# Shaping a helical minibinder against phosphoheptose isomerase

The starting design is a 64-residue minibinder that lays its second and third helices against a bacterial phosphoheptose isomerase.

Target sequence: MPAQHFATHFSEHRKVIDACIASLQPASDAAAEAIISSLGRGGKILAFGNGGSATQASHLVEELIGRFKETRRALPAISLVADSGVATCIANDFGYGALFERQVEALATMGDAVVGITTSGRSENVLRGLKAAKDKGAVTIALCGKQGLTGADADLVVAVPSEEGAFIQEVHLMLLHVWCIAIDATVKAGGL

Starting binder sequence: SRREEVRRLIARARALMKRFPLFSNFLRRLIRRLEEALRSGDDPDDDAVDWLEYIVRRLEALSQ

In silico complex, binder last:
Amino acid sequence: MPAQHFATHFSEHRKVIDACIASLQPASDAAAEAIISSLGRGGKILAFGNGGSATQASHLVEELIGRFKETRRALPAISLVADSGVATCIANDFGYGALFERQVEALATMGDAVVGITTSGRSENVLRGLKAAKDKGAVTIALCGKQGLTGADADLVVAVPSEEGAFIQEVHLMLLHVWCIAIDATVKAGGL
Amino acid sequence: SRREEVRRLIARARALMKRFPLFSNFLRRLIRRLEEALRSGDDPDDDAVDWLEYIVRRLEALSQ
């Protein structure tokens, strides 16, 4: 019955939220501060991911360039999934694993913050993009699930305490909104 | 001197790594870049210095 699916999904989501409240705030706050630090220092935000995480990367960028709740100055950000010509060229000529790496090599500079979104923690193209960002001197932030990332793939790892991709992505969107609240508050206070 | 200012900034950043362990990896990368320049006799990269100073000031404010 359709009603069972609604109840089950919302009940399980609530358990994931409780786990986030218990443990996720320090990593999330550090990521927000890294983004604010980059923007305040004149850097820009690069964001990327695959599938649903690609749309979430673009969602973050849209709220920085456009707005979240209150109108404020446009903040510099680039979604690395936005240019389909770039994406098809890289995938065809250099392989899909290079999709974000090559764009990061061209666009990232010292002072930037880079947000790589991978619910599995294992997406090759995201991991290569994060490594390239570190090499360019950017601060690197990974959004992922319970399994985290391997080793030193990012400076900050925000690991949602769930193994289920849907719940991980739902929390990732909540985090992006929380970061936008913090960014807007910082701009309003004169800190950006 | 500029080099002495950078050394003091590095010391402040190292102290913050203890209070903000989640920033340790990133702070360490910036510190290493600046220490390599100081060791080789090169001028430290102004952009790296400015960013480290900015993030150090923000983290110091958060620790109050």

Every structure and binding outcome here is a computer prediction, not a measurement.

On binder helix 2, Leu22 and Phe23 rest on the target helix around Ala30. Binder Phe26 lies against target Val139 and Asp155, while binder Arg29 forms a salt bridge with Asp155 and hydrogen bonds to the target backbone at Lys134 and Ala138. Binder Leu30 and Arg33 touch target Met110.

On helix 3, binder Asp47, Trp51 and Tyr54 gather around target Arg41. Further along, binder Ile55 meets target Ser37, and binder Arg58 and Leu62 reach target Glu33. Each design is made from, and compared with, the best so far, called the template.

## Helix 3, from target Arg41 to Glu33

The Trp51Met + Ile55Met + Leu62Lys variant seems, in the prediction, to bind more strongly than the starting design. Binder Trp51 spans target Arg41, Met110, Gly111, Ala138 and Val139. The slimmer, flexible methionine keeps Arg41 and Gly111 and trades the rest for target Ser37 and Ser38. Binder Met55 only grazes Ser37, while Lys62 adds a salt bridge to target Glu33, which leucine could merely lean on. Binder Arg58 also gains target Ile36.

The new charge pair and the refitting at position 51 are both plausible causes, but neither is tested alone. All three changes enter the template.

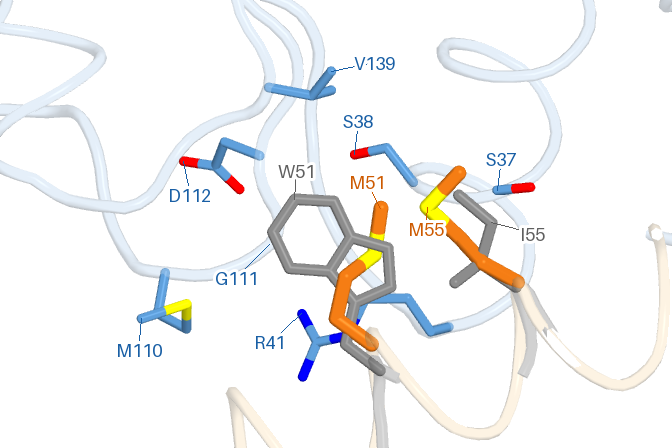
Trp51Met and Ile55Met near target Ser37, Ser38, Arg41 and Met110, with old side chains gray, new ones orange and target residues blue. Dashes in these pictures mark polar contacts in a single prediction; the text goes by what most predictions agree on, which may be fewer bonds.

Asp45Leu + Asp47Arg + Tyr54Ser appears to impair predicted binding severely. Binder Asp47 pairs with target Arg41, whereas Arg47 gives up that salt bridge and hydrogen bonds to the backbone of target Met110. In the binder's loop, Leu45 loses a faint touch on Met110. Binder Ser54 hydrogen bonds to target Ser37 but lacks the tyrosine's reach to Gly40 and Gly191.

Although binder Asp50 takes over the pairing with Arg41, Met51 comes away from target Ser37, Ser38 and Arg41. Placing a positive charge beside an arginine is a reasonable suspect, though the other changes may contribute. The template stands.

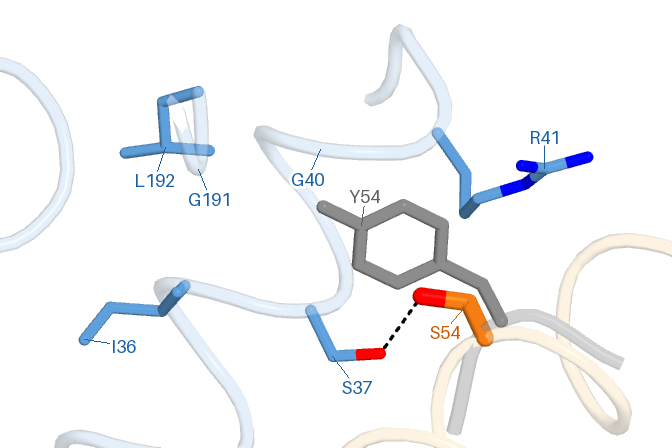
Tyr54Ser beside target Ser37, Gly40, Arg41 and Gly191.

The modelled grip of the Tyr54Val variant on the target tightens. Valine keeps the tyrosine's contacts with target Ser37 and Arg41, while losing Gly40 and the hydrogen bond to the Gly191 backbone. Binder Asp47 now nestles against Arg41 as well as pairing with its charge. A compact side chain may let this stretch of helix seat better, repaying the lost hydrogen bond. Val54 joins the template.

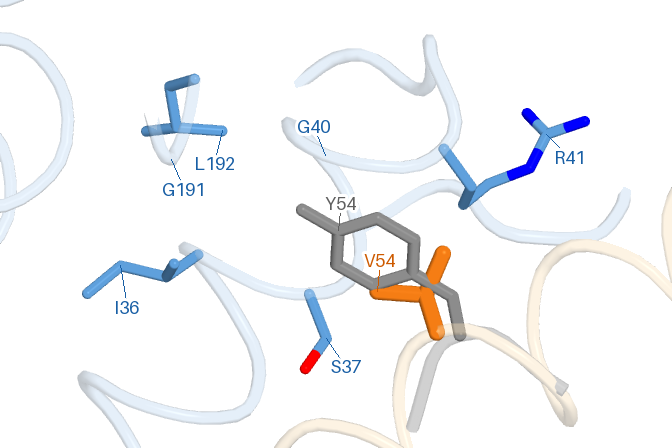
Tyr54Val with target Ser37, Gly40, Arg41 and Gly191.

Arg58His yields a binder that is predicted to grip the target far less firmly than the template. Arginine lies along target Glu33 and Ile36 and forms a salt bridge with the glutamate. Histidine, shorter and mostly uncharged at neutral pH, only touches Glu33. Further away, binder Asp47 and Val54 lose packing against target Arg41, and Met51 against target Ser38, suggesting that Arg58 helps position the whole helix. The arginine stays.

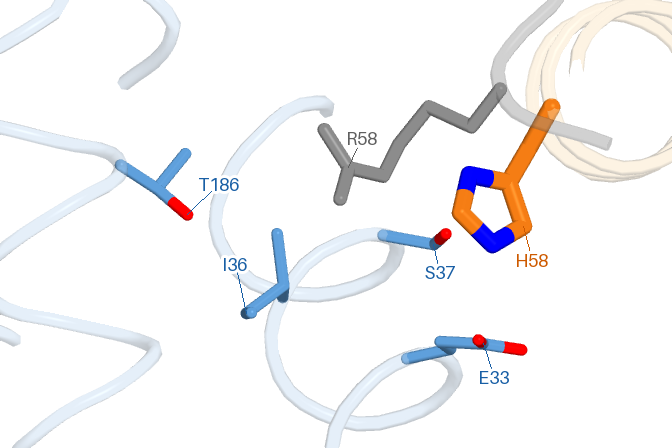
Arg58His among target Glu33, Ile36, Ser37 and Thr186.

When Met51Tyr + Val54Asn is introduced, the computed complex is much weaker. Binder Tyr51 hydrogen bonds to target Ser38 and reaches Met110, but gives up methionine's packing on Ser37 and Ser38. Binder Asn54 replaces valine's packing on target Ser37 and Arg41 with hydrogen bonds to Ser37. Binder Met55 and Arg58 settle against that serine too, yet Asp47 no longer rests on target Arg41 and Met110.

Polar groups must shed water to bond at an interface, which may be why the new hydrogen bonds fail to compensate. The two effects cannot be separated, and neither change is kept.

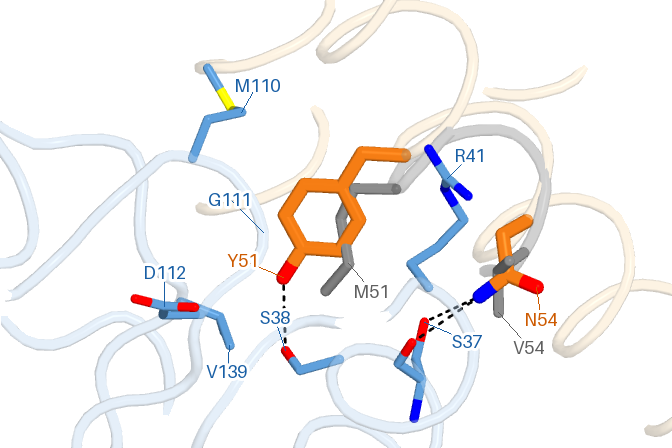
Met51Tyr and Val54Asn near target Ser37, Ser38, Arg41 and Met110.

## The flanks at target Met110 and Glu33

With Arg33Met + Lys62Arg installed, the design is expected to prove about equivalent to the template as a binder. Binder Met33 leans on target Met110 as the arginine did, so charge seems unnecessary for that contact. Binder Arg62 preserves the salt bridge to target Glu33, though without lysine's packing, and Arg58 picks up target Ser37. Each replacement retains the main interaction of its predecessor, and the template is left as it is.

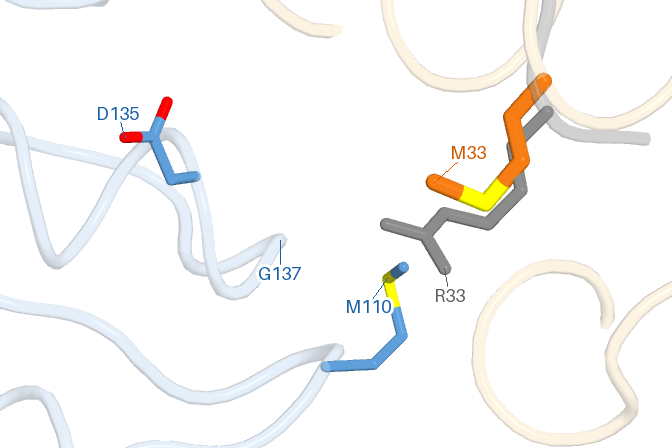
Arg33Met beside target Met110, Asp135 and Gly137.

## Helix 2 and the surface around target Val139

It seems from the model that the Asn25Arg + Phe26Tyr variant binds far less strongly than the template. Beforehand, binder Asn25 brushes target Asp153 and Asp155, and Phe26 covers target Ala138, Val139 and Asp155. An arginine near two aspartates looks attractive on paper, but the variant cannot be placed reliably on the target, so no contacts explain the loss. It is set aside.

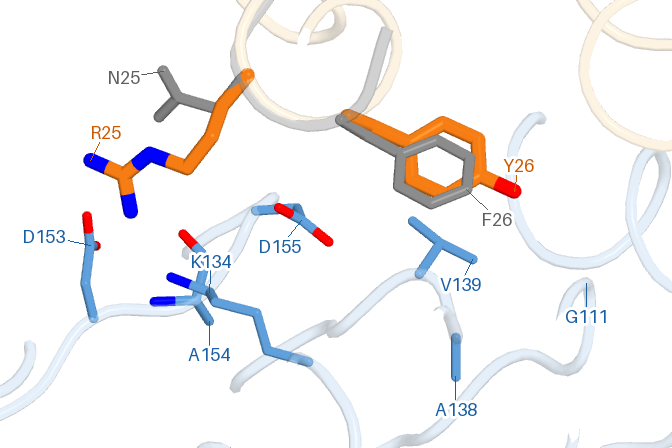
Phe26Tyr and Asn25Arg, laid onto the template's pose, near target Ala138, Val139, Asp153 and Asp155.

Phe23Gly + Phe26Tyr appears to impair computed binding greatly. Binder Tyr26 keeps the phenylalanine's contacts and adds a hydrogen bond to the backbone of target Gly137. Binder Gly23, however, abandons target Ala30 and Glu33 and scarcely reaches Leu156. Binder Asn25 gains packing on target Asp155, while Asp47 and Lys62 lose theirs on target Arg41 and Glu33, respectively. Glycine both removes nonpolar surface and tends to destabilize helices, making it the likelier cause. Both changes are dropped.

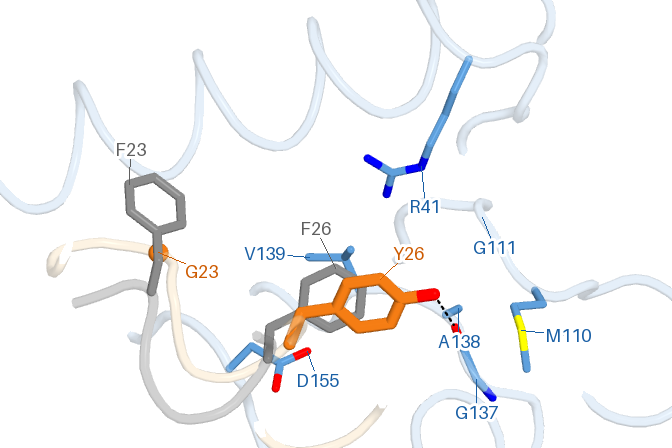
Phe26Tyr and Phe23Gly with target Gly137, Ala138, Val139 and Asp155.

The predicted grip of the Phe26Tyr variant neither tightens nor loosens appreciably. The ring still covers target Ala138, Val139 and Asp155, its hydroxyl bonds to the Gly137 backbone, and binder Val54 gains target Gly40. These additions bring no clear benefit, so the template keeps Phe26.

This design serves as a control for the previous two. Since tyrosine alone is tolerated, their losses probably trace to Asn25Arg and Phe23Gly, each acting alone or together with the tyrosine.

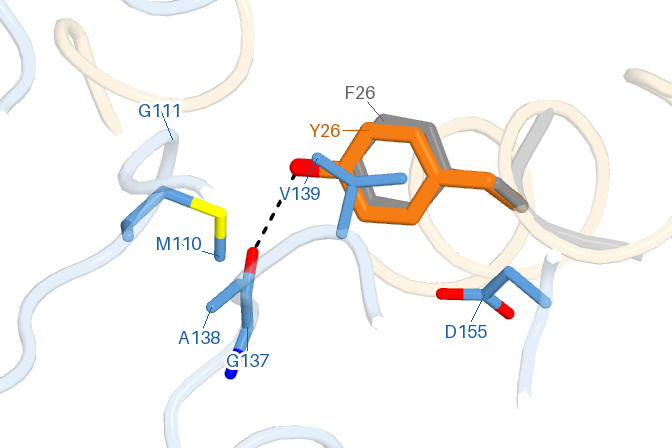
Phe26Tyr beside target Gly137, Ala138, Val139 and Asp155.

Leu27Met yields a binder expected to hold the target about as firmly as the template does. Neither side chain makes lasting contact with the target, and exchanging nonpolar residues of similar size presumably leaves the binding face undisturbed. Leu27 is retained.

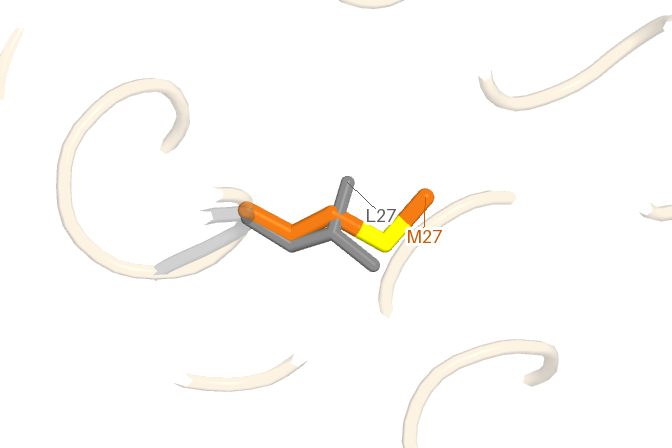
Leu27Met on the binder, with no target residue near enough to be drawn.

When Phe26Arg is introduced, the modelled complex is far weaker. Phenylalanine offers a flat, nonpolar face to target Ala138 and Val139. Arginine could in principle pair with nearby target Asp155, but the variant has no dependable docked arrangement to inspect. One inference is that this patch accepts a neutral ring much more readily than a buried charge. The template is unchanged.

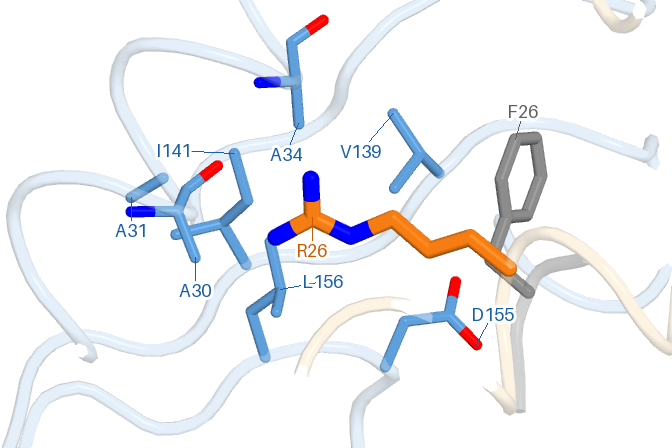
Phe26Arg, overlaid on the template's pose, near target Ala34, Val139, Asp155 and Leu156.

## The salt bridges and their neighbours

With Arg58Ile installed, the design is predicted to prove a far inferior binder. Isoleucine might seem a match for target Ile36, but it cannot reproduce arginine's salt bridge to target Glu33. The variant's placement is too uncertain to yield contacts. Together with the histidine result, this suggests that binder position 58 needs length, positive charge or both. Arg58 stays.

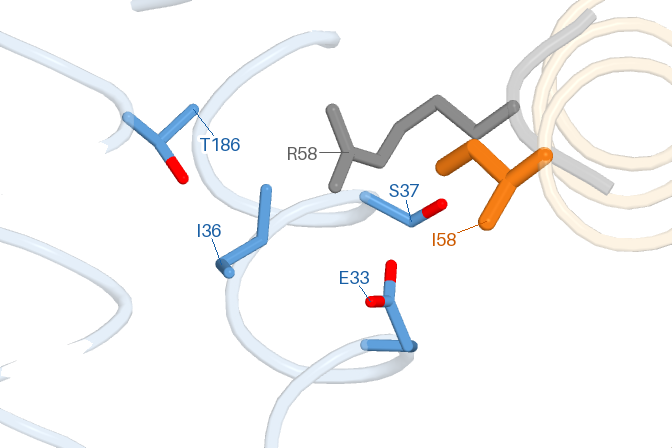
Arg58Ile with target Glu33, Ile36, Ser37 and Thr186.

The Leu22Gly + Asp47Phe variant seems, by computation, to bind much less strongly than the template. Binder Leu22 normally covers target Pro26 and Ala30, while Asp47 rests on target Met110 and pairs with Arg41. Glycine has no side chain to pack, and phenylalanine no charge to pair. No trustworthy complex emerges, so either loss, or both, could be responsible. Neither change is carried forward.

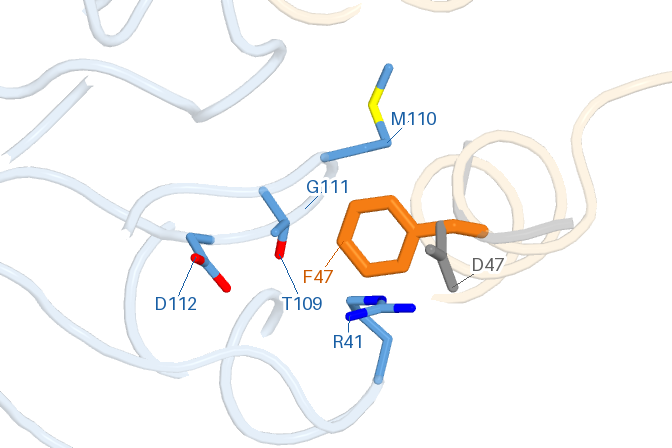
Asp47Phe, placed on the template's pose, beside target Arg41, Met110 and Gly111.

Phe23Arg + Arg29Lys + Arg58Lys appears to impair modelled binding sharply. The binder finds no convincing position, leaving only the old contacts to reason from. Binder Phe23 sits on target Ala30 and Glu33, Arg29 ties target Asp155 to the backbone at Lys134 and Ala138, and Arg58 pairs with target Glu33.

Lysine preserves charge but lacks arginine's broad guanidinium group, which can donate hydrogen bonds in several directions. A charge against target Ala30 may also be costly. No single change can be blamed, and the template stands.

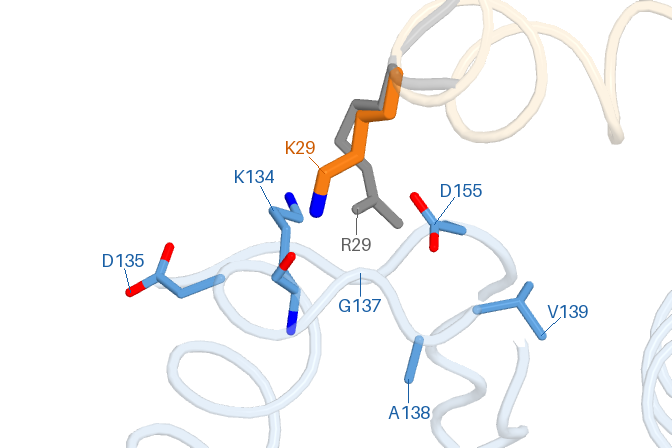
Arg29Lys, superimposed on the template's pose, near target Lys134, Ala138 and Asp155.

## Around target Asp155, Leu156 and Arg41

The computed grip of the Asn25Thr + Phe26Leu variant loosens. Binder Thr25 skims target Asp155 and loses asparagine's light touch on Asp153. Binder Leu26 holds target Val139 and Asp155 but no longer covers Ala138, although Arg29 gains packing against Asp155. Leucine may fill this patch less completely than a ring does, but the threonine could share responsibility. The pair is not adopted.

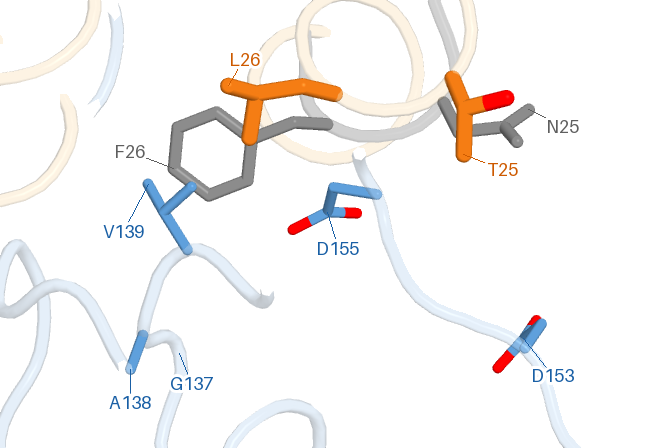
Phe26Leu and Asn25Thr near target Ala138, Val139, Asp153 and Asp155.

Phe23Leu + Asp50Ser yields a binder predicted to grip the target more firmly than the template. Binder Leu23 keeps target Ala30 and Glu33 and also reaches Leu156. Binder Ser50 hydrogen bonds to target Arg41, which the aspartate hardly met. Binder Val54 gains target Gly40, and Leu59 comes to rest on target Glu33, where Lys62 loses its packing but keeps its salt bridge.

A better nonpolar fit and a well-placed hydroxyl may both help, though their shares are unknown. Both changes are carried forward.

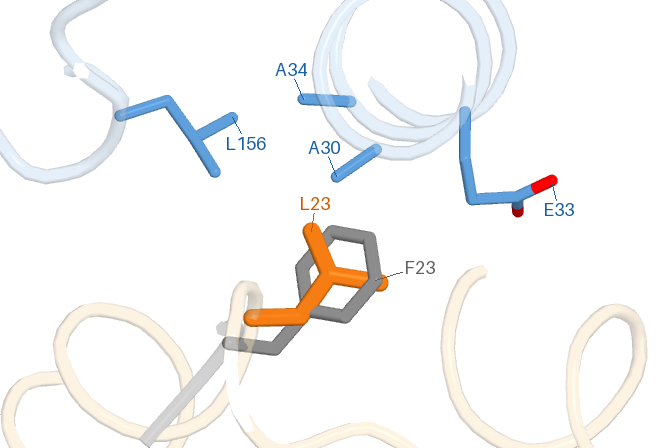
Phe23Leu among target Ala30, Glu33, Ala34 and Leu156.

## The interface as a whole

The best design overall carries Phe23Leu + Asp50Ser + Trp51Met + Tyr54Val + Ile55Met + Leu62Lys. It is predicted to bind far better than the starting design, and its interface is modelled with confidence.

Final binder sequence: SRREEVRRLIARARALMKRFPLLSNFLRRLIRRLEEALRSGDDPDDDAVSMLEVMVRRLEAKSQ

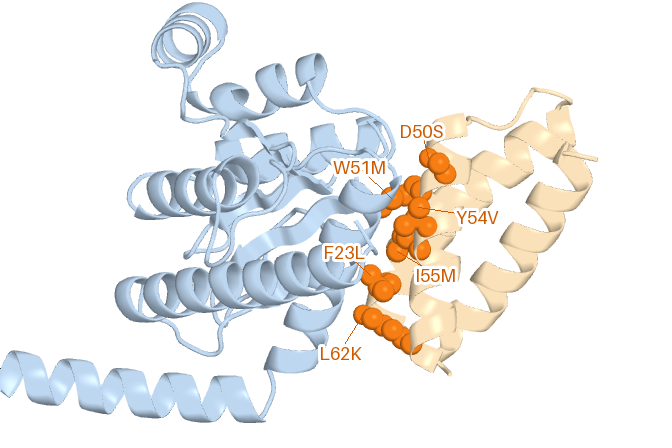
The whole final complex, with the target pale blue, the binder pale orange and side chains that differ from the start as orange spheres.

On binder helix 2, the predictions favor nonpolar side chains at positions 22 and 23 against the target's Ala30 patch, with leucine at both in the best design. They favor an aromatic ring, phenylalanine or tyrosine, at position 26 over target Ala138 and Val139. Binder Arg29 links target Asp155 to the nearby backbone, although its contribution is never isolated.

On helix 3, they favor complementary charges: binder Asp47 facing target Arg41, and binder Arg58, accompanied by lysine or arginine at 62, facing target Glu33. Between these, the preferred binder combination is a small hydrogen-bonding serine at 50, a flexible methionine at 51 and a compact valine at 54.

The clearest things to avoid, judging from single changes, are histidine or isoleucine at binder position 58 and arginine at 26. Combined changes also caution against glycine at 22 or 23, arginine at 25, losing the acid at 47 and small polar residues at 54. Across this surface, the predictions favor close packing and matched charges, and an extra hydrogen bond does not by itself promise a gain.